The binder, a nanobody, covers a mixed patch on a DUF4845 domain-containing protein from Cellvibrionales: parts of two helices and the loop joining them, with several acidic side chains set among small and hydrophobic ones. All structures here are computed models, and each change in binding is judged by how a structure prediction model scores the interface, not by laboratory measurement. Residues are numbered sequentially along each chain, not by an antibody scheme.

Target sequence: MLTGLLRVLPVYLEHRTIVSAMQSVAADYIPGQDHSADVREALRKAWSVNRIAQADVSEVAIDRRRSGVILTLKYQTVFPLIGPIQGVWDFGTVEVDGR

Starting nanobody: QVQLVESGGGSVQAGGSLRLSCAASGYISLNYPMGWFRQAPGKEREGVAALKLLTGKTYYADSVKGRFTVSLDNAKNTVYLQMNSLKPEDTALYYCAAHRPIRGRIFPLEGVKYWGQGTQVTVSA

A model of the two together, with the target as the first chain:
């Protein structure tokens, strides 16, 4: 029981970091002045600064609207659970609406 | 808690240059743009230039584009405002600020979380 918690908790915390990073990038977006390349660079740097490894930043979808940006990421991750047993956590679709 | 300290203000003749500095102490989230606001006597405080800490992308008010340059020295946690081709209408008290984005506006006064004390810039004809 305790060993499973030690393996699962870091996966959950990194997921929260991913969501927080996406929220920050979306909130910082300036319509009419920022382009898709600016959003992509901000995401890439946020992944680097936060040492995010369990999701691929290139798979974040960027939907630019006139009042903001919508960021979407669908991912799952595999992690060691106990001994030879691995866990898979499907976080599904993370959608962040910065409008 | 964050403290912002401006320096580099002074008097200069029109056409001259000044470089303002804003040293930040304490923790600043990389999600906060940093920038410069100014307030002339009898006028509302207005945004001048901003820089996103994470990406380094810069933003300028139309009145200063091409004349002012904002930059960042990461090693010193210092934001600079290089002001060239100064005009008498640039005369104002210049404030360093760290602000949060509010619905995609670059310079929302209501979004400013930290202000400096201000440094005076005077441009004589």
């Amino acid at each position: 029981m305790l060993t499973g918690l030690l393996r699962v908790l870091p996966v959950y915390l990194e997921h929260r970091t991913i969501v927080s990073a996406m929220q920050s990038v979306a909130a910082d977006y300036i319509p009419g002045q920022d382009h898709s390349a600016d959003v992509r660079e901000a995401l890439r740097k946020a992944w680097s600064v936060n040492r995010i490894a369990q999701a691929d930043v290139s798979e974040v979808a960027i939907d630019r609207r006139r009042s903001g940006v919508i960021l979407t990421l669908k991912y799952q991750t595999v992690f060691p659970l106990i001994g030879p047993i691995q866990g898979v956590w499907d976080f599904g679709t993370v959608e962040v609406d910065g409008r | 808690q964050v403290q912002l300290v401006e320096s580099g203000g002074g008097s200069v003749q029109a056409g001259g240059s000044l470089r303002l500095s804003c040293a930040a102490s304490g923790y600043i989230s990389l999600n906060y743009p940093m920038g410069w606001f100014r307030q002339a006597p009898g006028k509302e405080r207005e945004g001048v230039a901003a820089l996103k800490l994470l990406t380094g992308k810069t933003y300028y008010a139309d009145s200063v584009k091409g004349r002012f340059t904002v930059s960042l020295d990461n090693a010193k946690n210092t934001v600079y405002l290089q002001m060239n081709s100064l005009k008498p209408e640039d005369t104002a008290l210049y404030y360093c600020a760290a602000h949060r984005p509010i619905r995609g506006r670059i310079f929302p006064l209501e979004g400013v979380k930290y202000w400096g004390q201000g440094t005076q810039v005077t441009v004589s004809a």

In the starting model, CDR2 of the binder supplies most of the contacts. Its K52 and K57 form salt bridges with the target's acidic D28, D34 and D38, L54 lies against A42, K45 and A46, T55 touches E41 and A42, and Y59 reaches the loop at I30, Q33 and D34. CDR1 adds L30 against V49 and N31 hydrogen-bonded to S24. From CDR3, P101 meets A27 and D28, while I106 meets I30 and Q33.

## Candidate 1: G104I

This substitution puts isoleucine in place of a CDR3 glycine in the binder. It is predicted to destabilize the complex strongly, so the starting design remains the current lead. G104 only grazes the target's Y29 and P31, and the model does not place I104 reliably enough for its contacts to be read. A plausible reason is that the added bulk does not fit here.

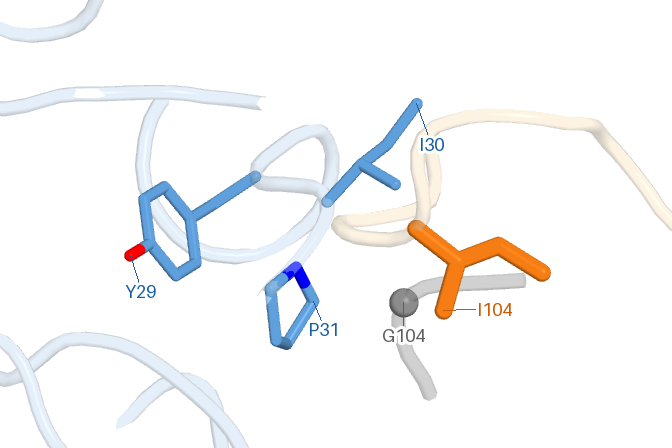
Close-up of G104I, with the variant laid onto the earlier design's pose: old side chain gray, new one orange, and target residues Y29, I30 and P31 blue. The close-ups each come from a single predicted structure, whose polar contacts are dashed; the text follows the consensus of the predictions, so the two can differ.

## Candidate 2: P101V

Here valine replaces proline at binder position 101, in CDR3. The candidate is far superior by the score and becomes the current lead, carrying V101 forward. P101 sits against the target's A27 and D28; V101 keeps D28 and exchanges A27 for I30. The gain probably reflects a hydrophobic side chain meeting I30. It comes despite losses elsewhere: Y59 no longer packs against D34, and R103 gives up its hydrogen bond to the backbone of R99.

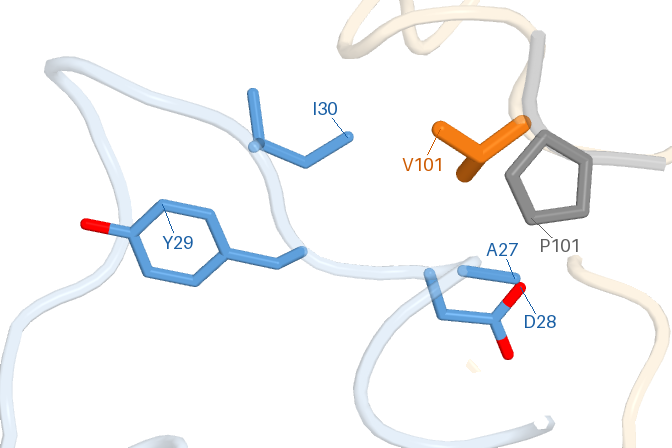
Close-up of P101V with target residues A27, D28, Y29 and I30.

## Candidate 3: Y59P

The CDR2 tyrosine at binder position 59 becomes proline. By the score this is much inferior to the current lead, which stands. Y59 packs against I30 and Q33 of the target and hydrogen-bonds to D34, whereas P59 has no dependable modelled position. Proline has neither an aromatic ring nor a hydroxyl group, which likely accounts for the drop.

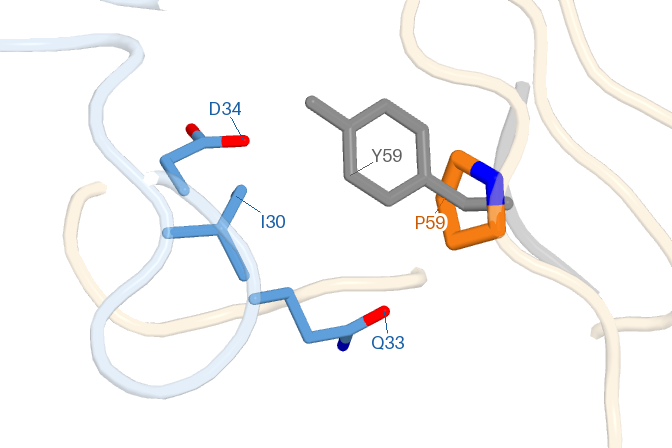
Close-up of Y59P, with the variant laid onto the earlier design's pose, and target residues I30, Q33 and D34.

## Candidate 4: T55Q

Glutamine takes the place of threonine at position 55 of the binder's CDR2. The substitution is predicted to destabilize the complex, and T55 is retained. T55 touches both E41 and A42 on the target's helix; Q55 holds only A42, and the neighboring L54 loses its own contact with A42. Perhaps the longer side chain crowds this small site.

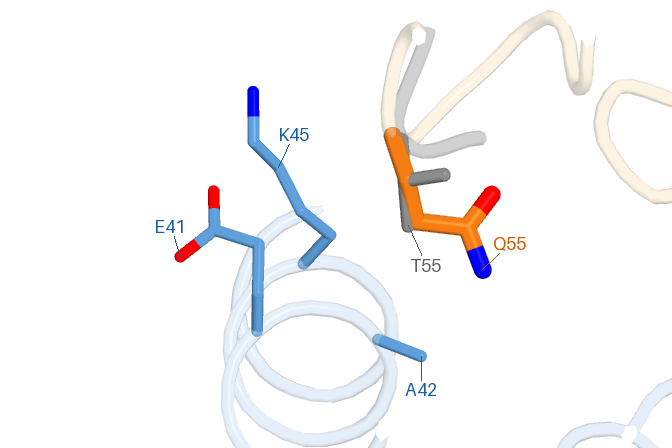
Close-up of T55Q with target residues E41, A42 and K45.

## Candidate 5: L54F

Next door in CDR2, phenylalanine replaces leucine at binder position 54. This candidate is inferior by the score, leaving the current lead in place. F54 still meets the target's K45 and A46, adds V49 and gains a hydrogen bond from its backbone to K45, but it leaves A42. Around it, L30 loses V49, K52 no longer packs on D28 and T55 loses E41, although Y59 regains D34. The larger ring may displace its neighbors.

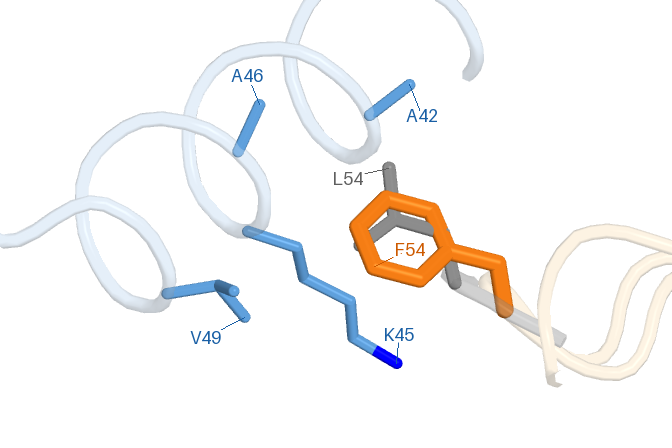
Close-up of L54F with target residues A42, K45, A46 and V49.

## Candidate 6: V101N

At binder position 101, now valine in the current lead, asparagine is introduced. It is predicted to destabilize the complex strongly, and V101 stays. Where V101 packs against the target's D28 and I30, N101 makes only marginal contact with A27 and D28. A polar side chain is probably a poor substitute for a hydrophobic one beside I30.

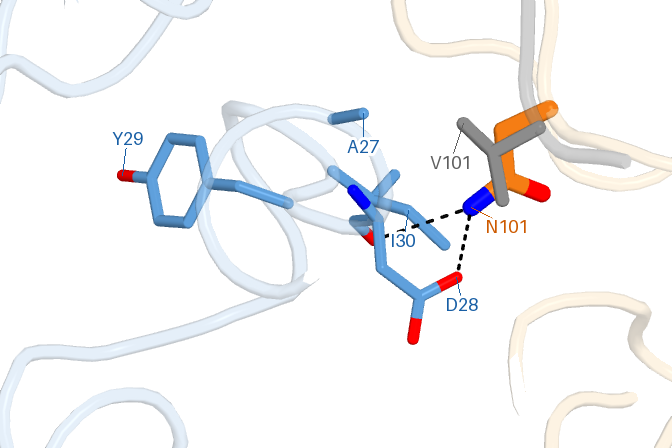
Close-up of V101N with target residues A27, D28, Y29 and I30.

## Candidate 7: I106L/P108A

Two CDR3 substitutions come together: leucine for isoleucine at binder position 106, and alanine for proline at 108. The pair is predicted to stabilize the complex, and both changes enter the current lead. L106 keeps the contact that I106 has with the target's I30, and position 108 has no steady contact before or after. Y59 regains its packing against D34. These contacts do not show how the gain divides between the two substitutions.

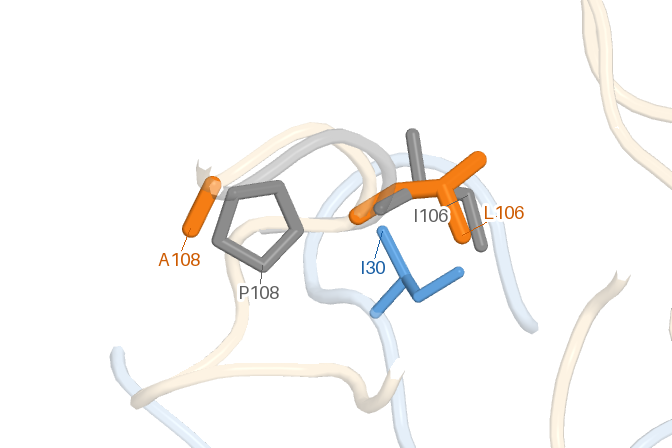
Close-up of I106L/P108A with target residue I30.

## Candidate 8: N31T/G104V

This double substitution places threonine at binder position 31 in CDR1 and valine at 104 in CDR3. It is far inferior by the score, so neither change is kept. T31 still touches the target's S24 but without the hydrogen bond made by N31. V104 has no steady contact, and V101 loses both D28 and I30. K52 gains a salt bridge with D28 and packing on I30, while Y59 loses its packing on D34. Bulk at 104 may again be poorly tolerated, but the two effects cannot be separated.

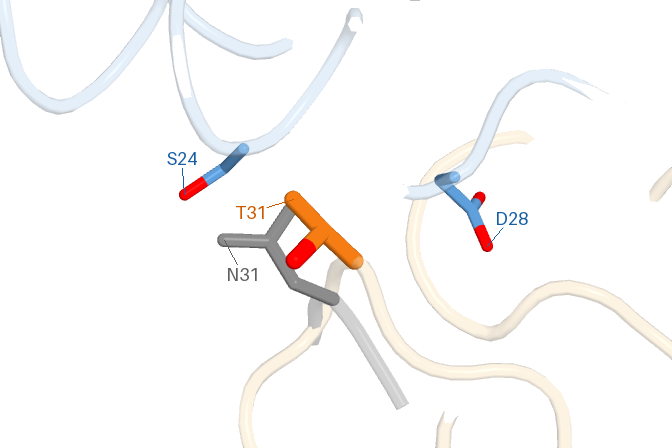
Close-up of N31T with target residues S24 and D28.

## Candidate 9: Y59V

Binder position 59 in CDR2 is changed from tyrosine to valine. The result is predicted to be strongly destabilizing, and Y59 remains. In the current lead this tyrosine packs against the target's I30, Q33 and D34 and hydrogen-bonds to D34; V59 cannot be placed with confidence. Valine is hydrophobic, but it lacks tyrosine's ring and hydroxyl, a likely reason for the loss.

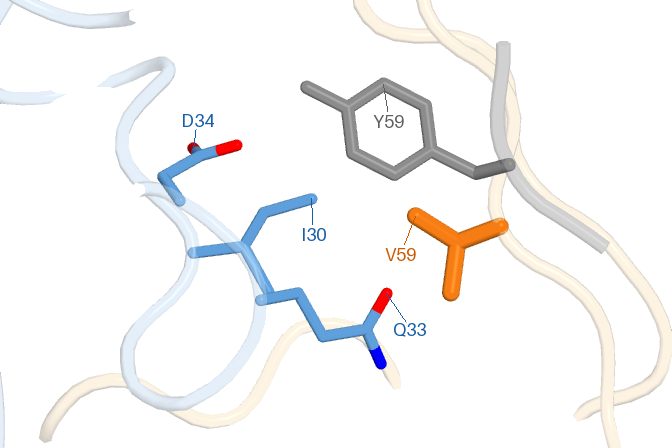
Close-up of Y59V with target residues I30, Q33 and D34.

## Candidate 10: V101K

Lysine replaces valine at binder position 101 in CDR3. By the score the candidate is much inferior, and the current lead is unaltered. V101's packing on the target's D28 and I30 disappears, and K101 settles into no steady contact, despite the acidic D28 close by. Opposite charge alone evidently does not make up for the lost hydrophobic contact in this model.

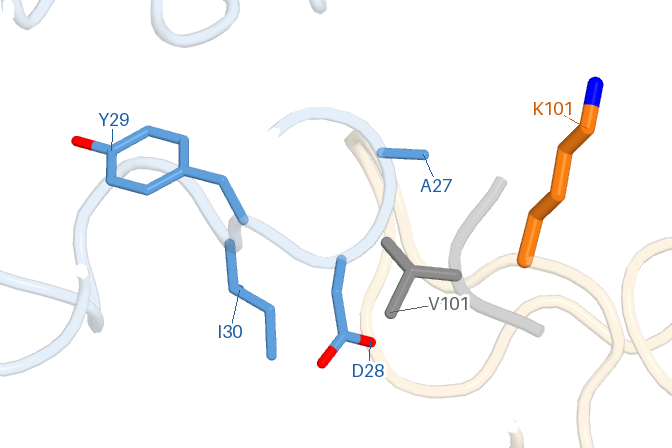
Close-up of V101K with target residues A27, D28, Y29 and I30.

## Candidate 11: Y59I

Isoleucine is tried at binder position 59. Again the complex is predicted to be strongly destabilized, and the tyrosine is kept. Its contacts with the target's I30, Q33 and D34 have no reliable counterpart for I59. The larger aliphatic side chain still offers no polar group for D34, which may be part of the cause.

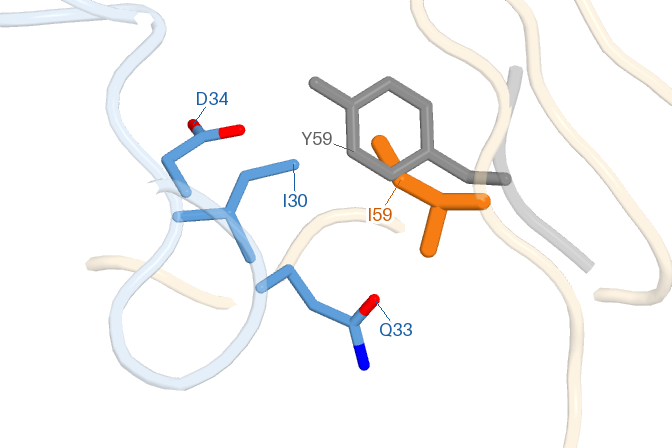
Close-up of Y59I with target residues I30, Q33 and D34.

## Candidate 12: A108P

This substitution returns proline to binder position 108 in CDR3, with L106 left in place. It is inferior by the score, and A108 is retained. Neither residue steadily touches the target, so the contacts do not explain the difference. The comparison does indicate that, alongside L106, alanine is preferred here.

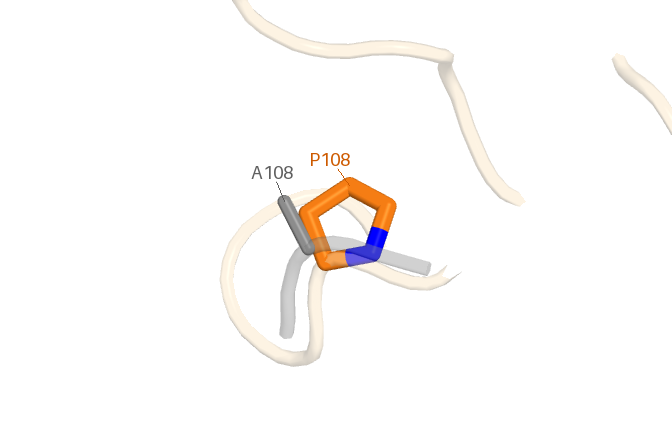
Close-up of A108P, with no target residue near enough to be drawn.

## Candidate 13: Y59L

Leucine now stands in for tyrosine at binder position 59. The candidate falls far below the current lead by the score, and Y59 persists. As modelled, L59 has no trustworthy position from which to replace the packing on the target's I30, Q33 and D34 or the hydrogen bond to D34. Presumably, hydrophobicity alone is not enough at this site.

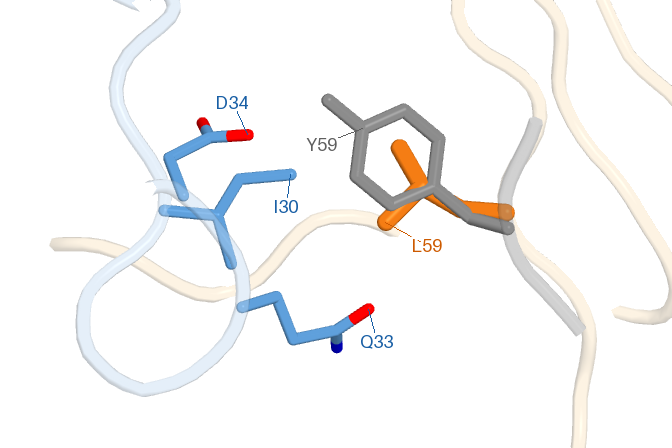
Close-up of Y59L with target residues I30, Q33 and D34.

## Candidate 14: T55S

Serine replaces threonine at binder position 55 in CDR2. Small as the change is, it is predicted to destabilize the complex strongly, and T55 is kept. T55 packs on the target's E41 and A42, while S55 makes only weak contact with D38, E41 and A42. K52 gains packing on I30 without rescuing the candidate. The missing methyl group is a likely factor.

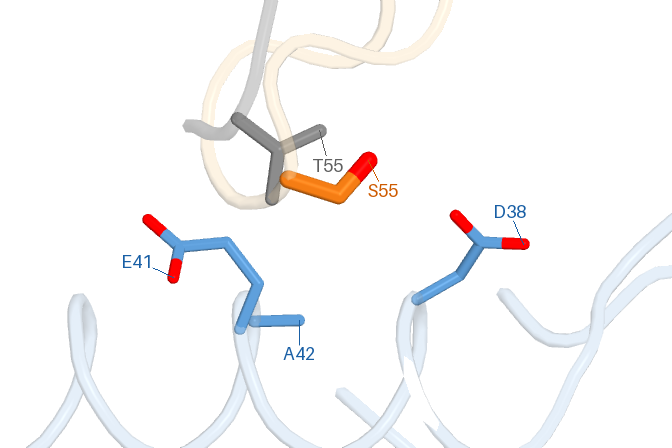
Close-up of T55S with target residues D38, E41 and A42.

## Candidate 15: P33H

In CDR1, histidine replaces proline at binder position 33. The substitution is predicted to stabilize the complex, and H33 joins the current lead. Neither side chain steadily touches the target. Elsewhere, K52 shifts its salt bridge from D34 to D28 and loses its hydrogen bond to the backbone of D28. This exchange does not clearly explain the improvement.

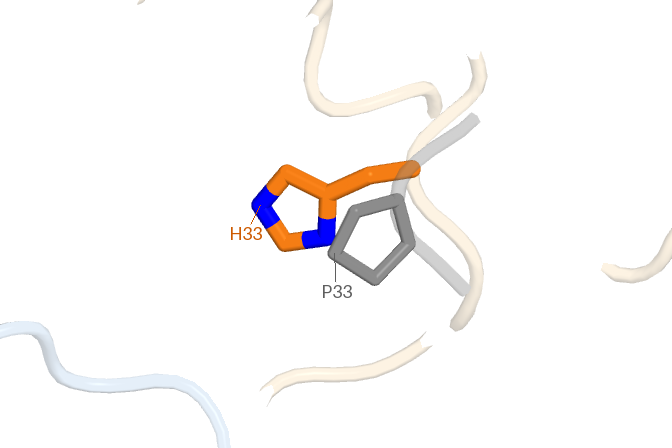
Close-up of P33H, with no target residue near enough to be drawn.

## Candidate 16: L54D/T55R

Two adjacent CDR2 residues change together, L54 to aspartate and T55 to arginine. The pair is far inferior by the score, and neither substitution is adopted. D54 scarcely meets the target's A42 and K45, on which L54 packs. R55 gains a salt bridge with D34 and keeps E41 but loses A42. K52 gains packing on D28, while L30 loses V49. Lost hydrophobic contact may outweigh the new charge pairing, though the two substitutions are not separated.

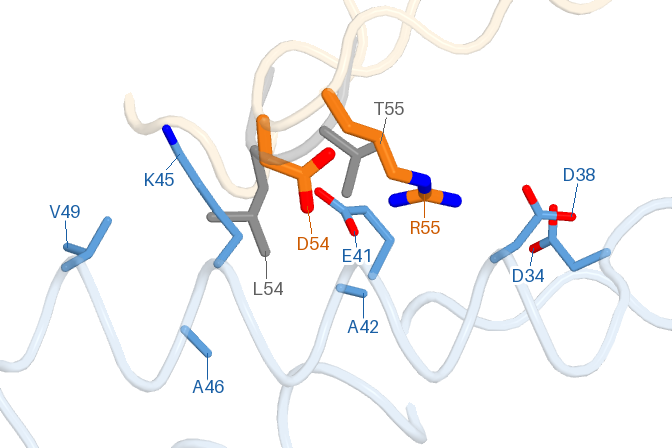
Close-up of L54D/T55R with target residues D34, D38, E41, A42, K45, A46 and V49.

## The resulting design

The best design overall is the one carrying P33H, P101V, I106L and P108A. It is predicted to be far superior to the starting nanobody.

Final nanobody: QVQLVESGGGSVQAGGSLRLSCAASGYISLNYHMGWFRQAPGKEREGVAALKLLTGKTYYADSVKGRFTVSLDNAKNTVYLQMNSLKPEDTALYYCAAHRVIRGRLFALEGVKYWGQGTQVTVSA

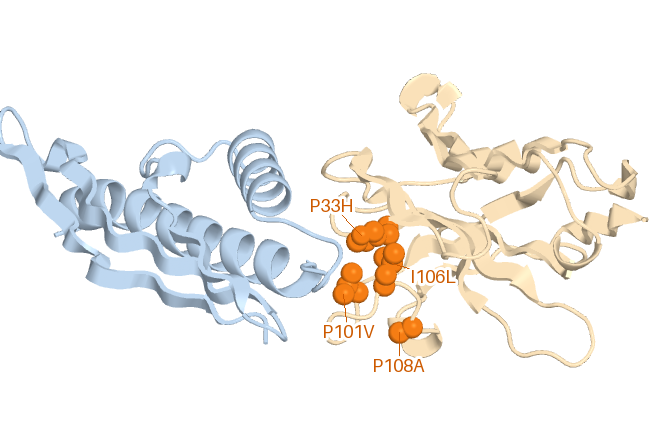
The whole final complex, with the target pale blue, the binder pale orange, and the side chains that differ from the start shown as orange spheres.

## What this target wants from a binder

The predictions favor tyrosine at binder position 59, facing the target's I30, Q33 and D34. Proline, valine, isoleucine and leucine all fail there by a wide margin, but none separates the value of the ring from that of the hydroxyl. Position 101 favors valine beside D28 and I30; proline, asparagine and lysine are all much inferior.

Against the helix, the predictions favor leucine at 54 and threonine at 55. Phenylalanine at 54 is inferior, as are glutamine and serine at 55. Aspartate at 54 and arginine at 55 are tested only as a pair, so their separate effects remain unknown. K52 and K57 suit the acidic D28, D34 and D38 by charge, although neither lysine is varied.

Isoleucine at 104 is best avoided; valine there, and threonine in place of N31, are seen only together. Leucine at 106 keeps contact with I30, but its own share of the gain is unresolved. Alanine at 108 and histidine at 33 are favored without steady target contact, a reminder that the contacts do not account for every predicted improvement.